Scientist: The target is a DUF2110 family protein from the TACK group: MDDKLTDQEVRIIVSKCVRKDAAVLDEISEREKVILYADSLDDLRNLLSSSGVKIISEHPLVKGIVVSGEREKILRLILNDIVKEFDLVRSVRGVEHGGGERSC

The starting nanobody is: QVQLVEYGGGSVQAGGYLRLSCVASGSNIKYYDVGWYRQAPGKERELVASITGSAITRYADSVKGRFTISRDNAKNTVYLQMNSLKPEDTAVYYCAARDVTDTEFTYWGQGTQVTVSS

Computed backbone of the complex, before any changes:
């Protein structure tokens, strides 16, 4: 499998970010946290169970899971149809949740 | 872990068509990327087509326009529609799956023979 993202894959990833800005692709890294949203939290858990990314927290009311890990693994997870939306999670004082300070 | 079984192989004359099925069990196919590989006698196994969980498809140049991969998560099945078959398509066809974060396919079916006679 080719490791580089195609134009189609980039469009899919950007479409799942609230800001729909391709710059988000450069901001995903092992040092950044990403929240992944799904229609089914159970499906999201099952998808993540063999993924090799670190689960930081679950946010059941918004059906989101905060993860960190290798950029390429995060991107491949976002490409799967189980993941409907994602956002970069930046640390804010006192609060870290899916709706915190959104950077995408 | 996911188990894969191929169906639909057989013999057909050049210009004909076949549809292969890859039926999964033990897990839900929606958690995986799936590919079809083939191996002709004396040749290395080659990727023919793949499909991701978002239905993004890729094809070997030798089959573009003739083969179509598709998935039906409700039936836990991936298909390979093979049209305009040529003698050089003769091979054992294998279904393979990988965890979406992996680059290599690690779950394999036993294969099904496709024979195309001129």
């Amino acid at each position: 499998m080719d490791d580089k993202l195609t134009d189609q894959e980039v469009r899919i990833i950007v479409s799942k970010c609230v800001r729909k800005d391709a710059a988000v692709l450069d901001e995903i890294s092992e040092r950044e946290k990403v929240i992944l949203y799904a229609d089914s939290l159970d499906d999201l858990r099952n998808l993540l169970s063999s993924s090799g990314v670190k689960i930081i927290s679950e946010h059941p009311l918004v059906k989101g899971i905060v993860v960190s890990g290798e950029r390429e693994k995060i991107l491949r997870l976002i490409l799967n149809d189980i993941v409907k939306e994602f956002d970069l999670v930046r640390s804010v004082r006192g609060v870290e949740h899916g709706g915190g300070e959104r950077s995408c | 872990q996911v188990q894969l079984v191929e169906y639909g192989g057989g013999s057909v004359q050049a210009g004909g068509y076949l549809r292969l099925s890859c039926v999964a069990s033990g897990s839900n196919i929606k958690y995986y990327d799936v590919g079809w590989y083939r191996q002709a006698p004396g040749k290395e196994r080659e990727l023919v087509a793949s499909i991701t969980g978002s239905a993004i498809t890729r094809y070997a140049d030798s089959v573009k326009g003739r083969f179509t991969i598709s998935r039906d998560n409700a039936k836990n099945t991936v298909y390979l529609q093979m049209n305009s078959l040529k003698p050089e398509d003769t091979a054992v066809y294998y279904c393979a799956a990988r965890d979406v974060t992996d680059t290599e396919f690690t779950y394999w079916g036993q294969g099904t023979q496709v024979t195309v006679s001129s």

Colleague: All structures and binding changes here come from predictions, not measurements.

Scientist: Numbering each chain sequentially, the binder's I56 in CDR2 rests against target Q8 and I12. Tell me whether I56L affects predicted binding.

Colleague: It doesn't appear to. Leucine reaches the same residues, so either greasy side chain seems to serve. The starting design remains the current lead.

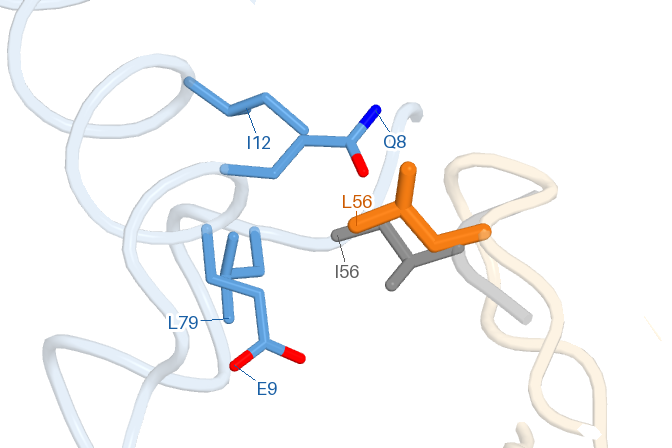
I56L near Q8 and I12, with the old side chain gray, the new one orange and target residues blue. Here and below, any dashes link polar atoms that lie close in one sampled model; only those that persist from model to model count as bonds in the text.

Scientist: Y31 in CDR1 hydrogen-bonds to target D43 and N46 and lies against them, L47 and I82. Would the binder bind better or worse after Y31V?

Colleague: Much worse, the prediction says. The variant finds no reliable placement, perhaps because valine is too short to cover that patch.

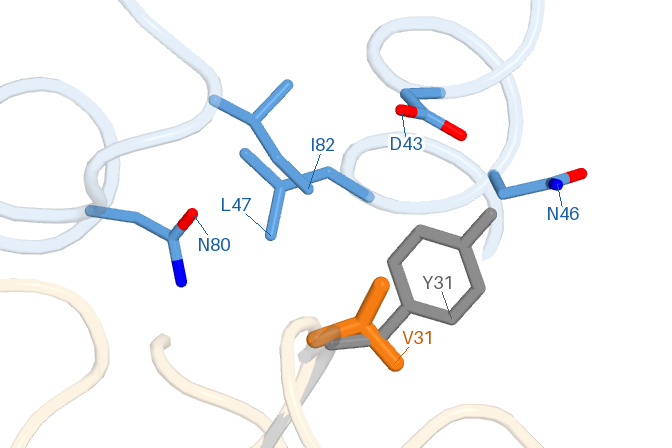
Y31V near target D43, N46, L47 and I82.

Scientist: Rate Y31T, at that same tyrosine: helps, hurts, or neutral?

Colleague: It's predicted to hurt badly, and the binding mode is again uncertain. Threonine has a hydroxyl, but probably lacks the reach and broad face of a ring.

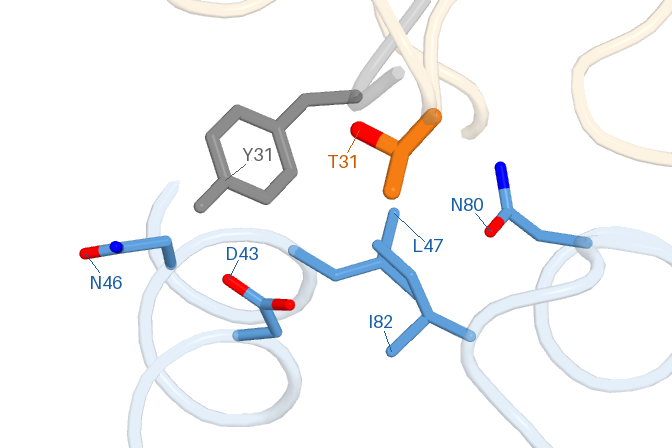
Y31T laid onto the earlier design's pose, near target D43, N46, L47 and I82.

Scientist: S54 in CDR2 hydrogen-bonds to the target backbone at L79 and D81. Tag the S54D variant: better, worse, or tie.

Colleague: Far worse in the model, with no trustworthy docking. A negative charge beside target D81 and backbone carbonyls is plausibly repelled.

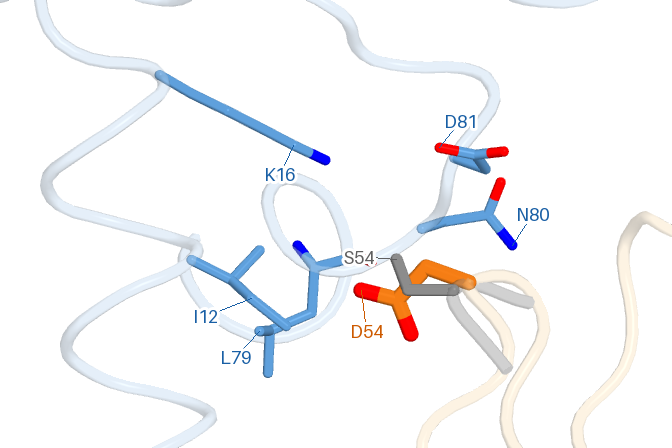
S54D laid onto the earlier design's pose, near target L79, N80 and D81.

Scientist: V100 in CDR3 sits against target L47. Tell me whether V100Y affects binding.

Colleague: It seems to: predicted binding weakens sharply. The complex is too uncertain to read contacts from, but a spot that suits valine may lack room for tyrosine.

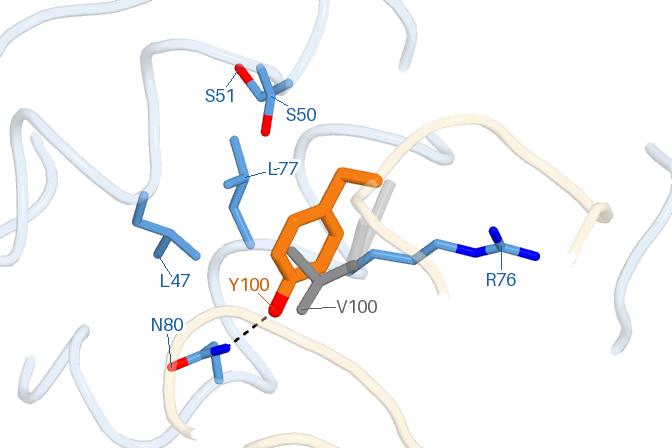
V100Y near target L47, S50, S51 and L77.

Scientist: The binder's own S50, in CDR2, has no consistent contact with the target. Would binding be better or worse after S50G?

Colleague: Worse, by the prediction. Glycine only grazes target M1, which doesn't explain the drop. The starting design is still the current lead.

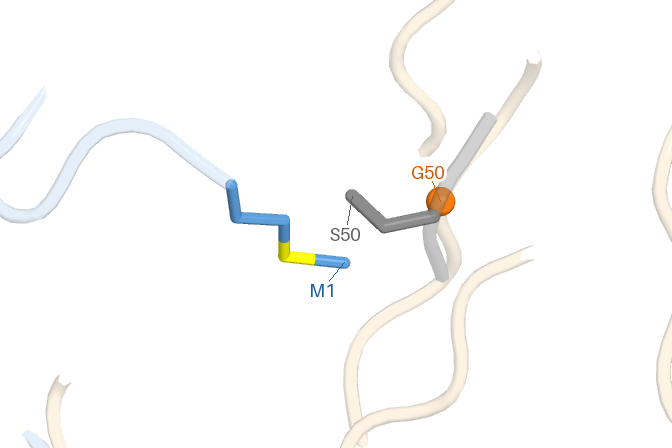
The binder's S50G near target M1.

Scientist: Rate S54G together with D102A. S54 has those bonds to the backbone of target L79 and D81, while D102 in CDR3 just brushes target R76.

Colleague: The pair helps predicted binding and becomes the current lead. G54 only skims L79, N80 and D81, while A102's backbone hydrogen-bonds to R76. Smaller side chains may let the loops settle differently, but neither substitution can take the credit alone.

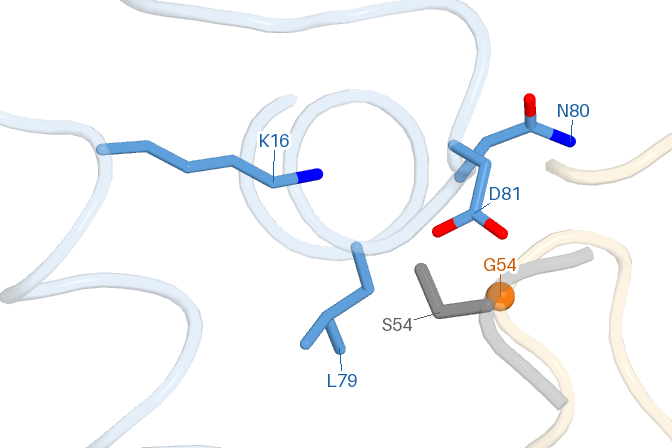
S54G near target L79, N80 and D81.

Scientist: T52 in CDR2 makes no lasting target contact. Tag the T52I variant.

Colleague: Better, as modelled, so it joins S54G and D102A in the current lead. I52 makes no lasting contact either. However, the binder's framework R71 gains a salt bridge to target D81, and its K30 loses a backbone hydrogen bond to target N80. The effect may be indirect, through the shape of the loop.

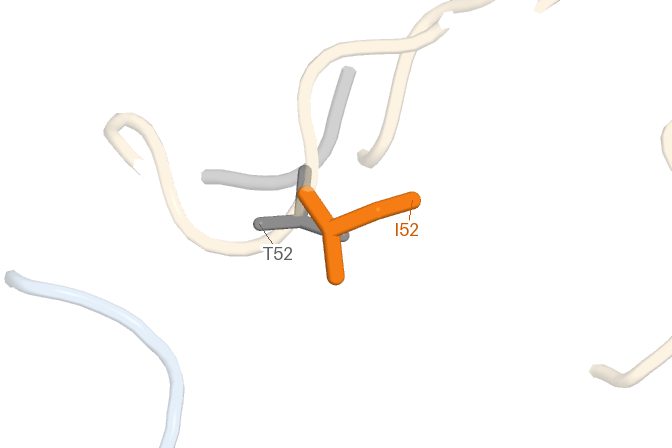
T52I, with no target residue close enough to draw.

Scientist: V34 in CDR1 doesn't engage the target, and G54 now just grazes target D81. Tell me whether V34A with G54S affects binding.

Colleague: It doesn't appear to in the prediction, so neither is kept. A34 stays out of contact, and S54 hydrogen-bonds to D81. The binder's K30 regains its bond to N80, I52 meets L79 and V100 meets L77. But D81 loses the R71 salt bridge and a backbone bond with the binder's G53, so gains and losses may cancel.

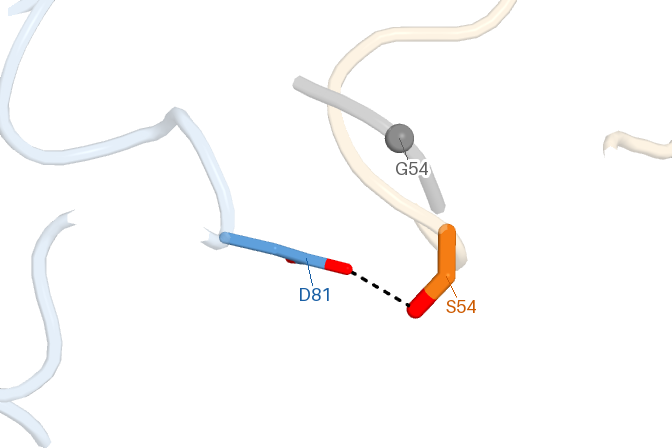
G54S near target D81.

Scientist: Would the binder bind better or worse after V34A alone, at that noncontacting position?

Colleague: Neither, it should be similar. Alanine makes no contact, yet the bridge from R71 to target D81 disappears. That suggests the bridge isn't essential, and may not explain the gain from T52I.

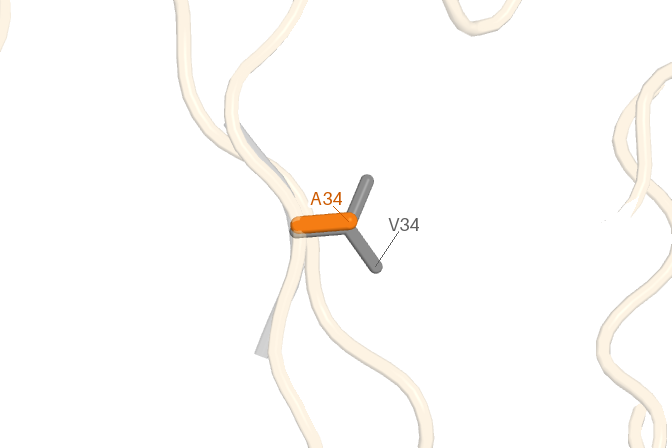
V34A, with no target residue close enough to draw.

Scientist: Rate G54S with F105Y. G54 skims target D81, and F105 in CDR3 has no regular target contact.

Colleague: Neutral for predicted binding, so the current lead stands. Y105 stays off the target, and S54 again bonds to D81 while G53 and R71 let go of it. The binder's K30 and V100 engage target N80, and its I56 trades Q8 for E9. With serine back in two tied variants, glycine looks optional at 54. That hints that D102A mattered in the earlier pair, though it is never tested alone.

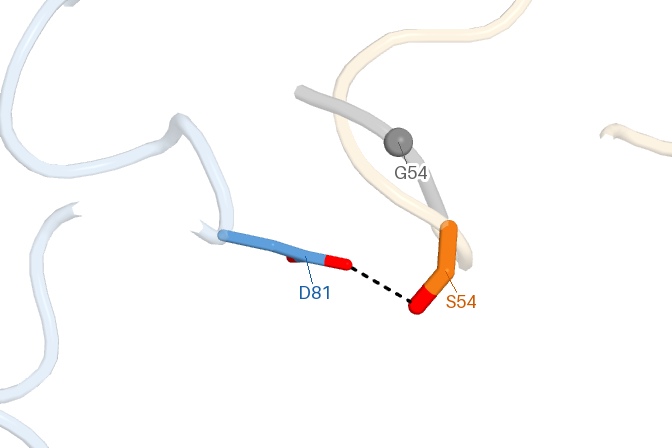
G54S near target D81.

Scientist: Y31 still hydrogen-bonds to target D43 and N46 and leans on L47 and I82. Tag the Y31F variant.

Colleague: A predicted tie, and tyrosine stays. Phenylalanine loses the hydrogen bonds but lies against all the same residues. Given the valine and threonine results, the ring seems to matter more than the hydroxyl.

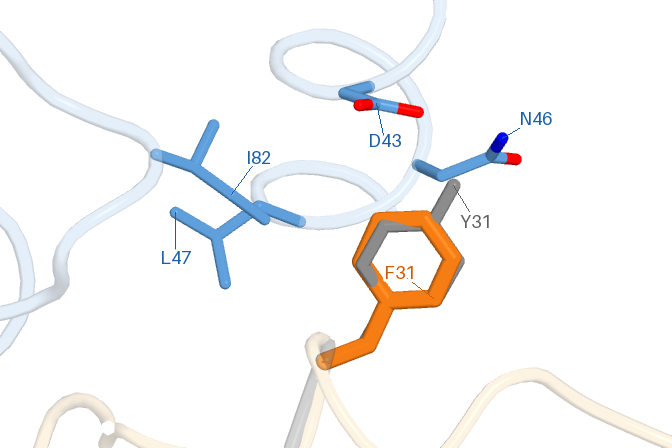
Y31F near target D43, N46, L47 and I82.

Scientist: In CDR3, T101 hydrogen-bonds to the backbone of target S51 and nestles against S51, K73 and L77, while T103 brushes R76. Tell me whether T101M with T103H affects binding.

Colleague: It seems to: computed binding weakens greatly. M101 keeps those neighbors and adds R76, but loses the hydrogen bond, and H103 has no stable contact. The binder's D99 also loses its bond to target S50. Its D33 gains a salt bridge to R76 and its K30 presses against D43, evidently without compensating. The lost hydrogen bonds may be the cause, but I can't separate the two substitutions.

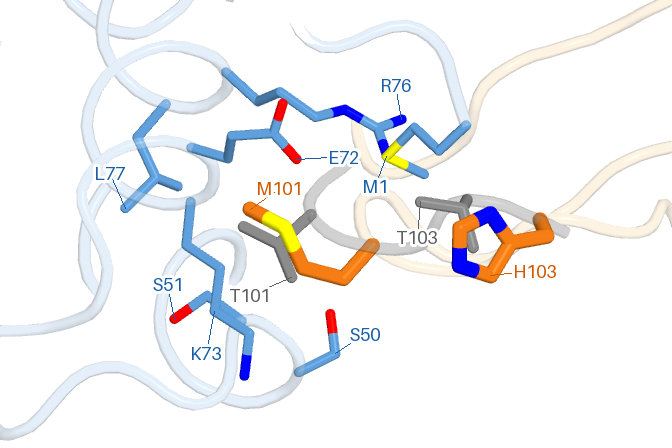
T101M and T103H near target S50, S51, K73, R76 and L77.

Scientist: Would the binder bind better or worse after Y31W, replacing the tyrosine that spans target D43, N46, L47 and I82?

Colleague: Worse, going by the model. Tryptophan hydrogen-bonds to D43 and touches N46, but loses L47 and I82, and the binder's K30 also comes off I82. The larger ring system probably fits this patch less well than a single ring.

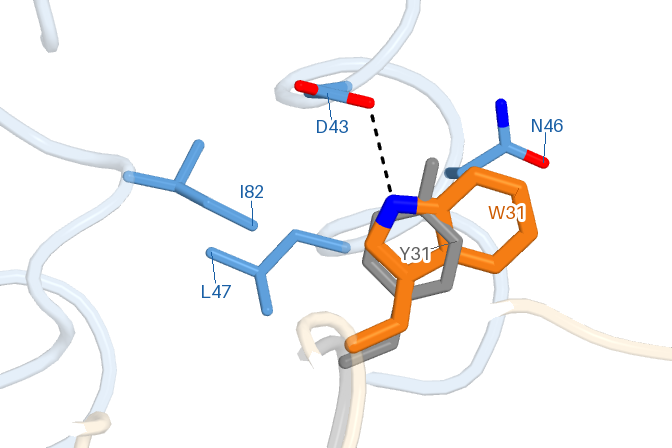
Y31W near target D43, N46, L47 and I82.

Scientist: Rate F105Y by itself, where the phenylalanine isn't engaging the target.

Colleague: Neutral, as predicted, and it isn't carried forward. Tyrosine doesn't engage either, so the added hydroxyl presumably has little to offer the interface.

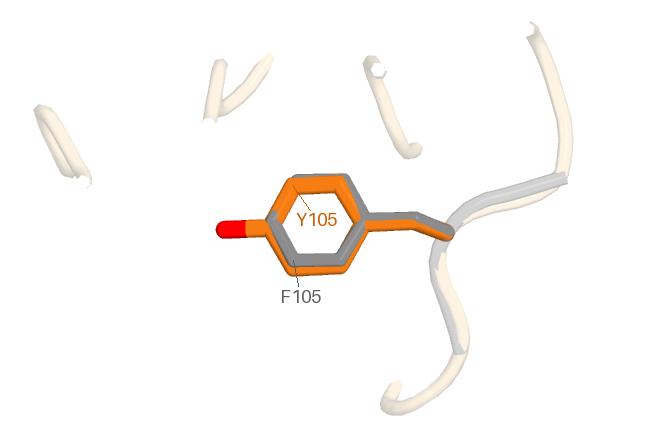
F105Y, with no target residue close enough to draw.

Scientist: G53 in CDR2 forms a backbone-to-backbone hydrogen bond with target D81. Tag the G53E variant.

Colleague: Far worse in the prediction, with no dependable arrangement of the complex. A side chain may crowd this close approach, and glutamate would also bring negative charge near D81.

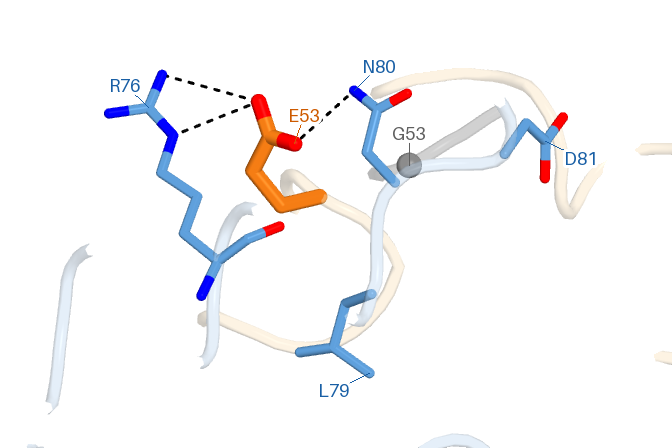
G53E near target L79, N80 and D81.

Scientist: Tell me whether Y31V with G53Y affects binding. That replaces both the ring over target D43, N46, L47 and I82 and the glycine bonded to D81.

Colleague: It seems to: predicted binding falls steeply. V31 touches only N46 and L47. Y53 keeps the backbone bond to D81, hydrogen-bonds to E9 and lies against E9 and L79. The binder's T101 gains a backbone bond to target R76, but K30 loses I82, and I56 loses Q8 and I12. Y31V was already very damaging in the starting design, so G53Y's own effect is unclear.

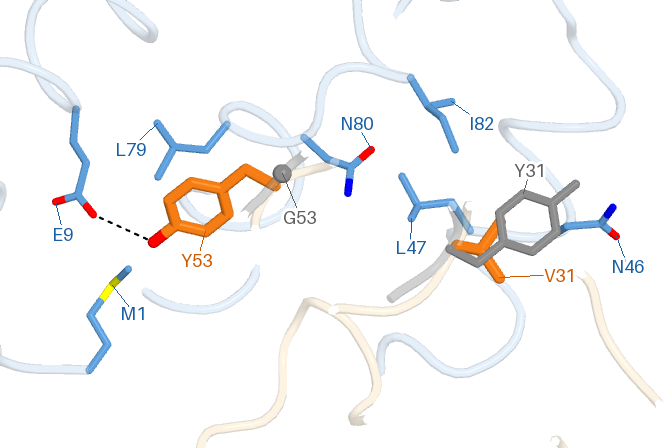
Y31V and G53Y near target E9, N46, L47 and L79.

Scientist: Which design comes out best overall?

Colleague: The one with T52I, S54G and D102A, which has a confidently modelled interface and is predicted to bind far better than the start: QVQLVEYGGGSVQAGGYLRLSCVASGSNIKYYDVGWYRQAPGKERELVASIIGGAITRYADSVKGRFTISRDNAKNTVYLQMNSLKPEDTAVYYCAARDVTATEFTYWGQGTQVTVSS

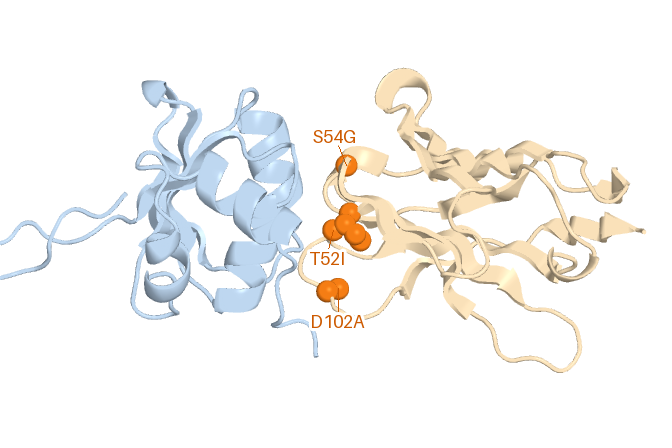
The final complex, with the target pale blue, the binder pale orange and side chains that differ from the start as orange spheres.

Scientist: What does this target want from a binder?

Colleague: The predictions favor a single aromatic ring, tyrosine or phenylalanine, at binder position 31, covering target D43, N46, L47 and I82. Beside it, K30 forms a salt bridge with D43, though that position is untested.

In CDR2, they favor isoleucine at 52, glycine at 53 for the backbone approach to target D81, and glycine or serine at 54. Isoleucine or leucine at 56 suits target Q8 and I12. The binder's R58 and R71 pair with E9 and D81, although the latter bridge seems dispensable.

In CDR3, they favor keeping D99 and T101 hydrogen-bonded to target S50 and S51, a compact valine at 100 against L47, and alanine at 102 with its backbone bonded to R76. The binder's R98 sits close to R76, a like-charge pairing that no variant probes.

They disfavor acidic residues at binder positions 53 and 54, valine, threonine or tryptophan at 31, tyrosine at 100, glycine at 50, and T101M combined with T103H.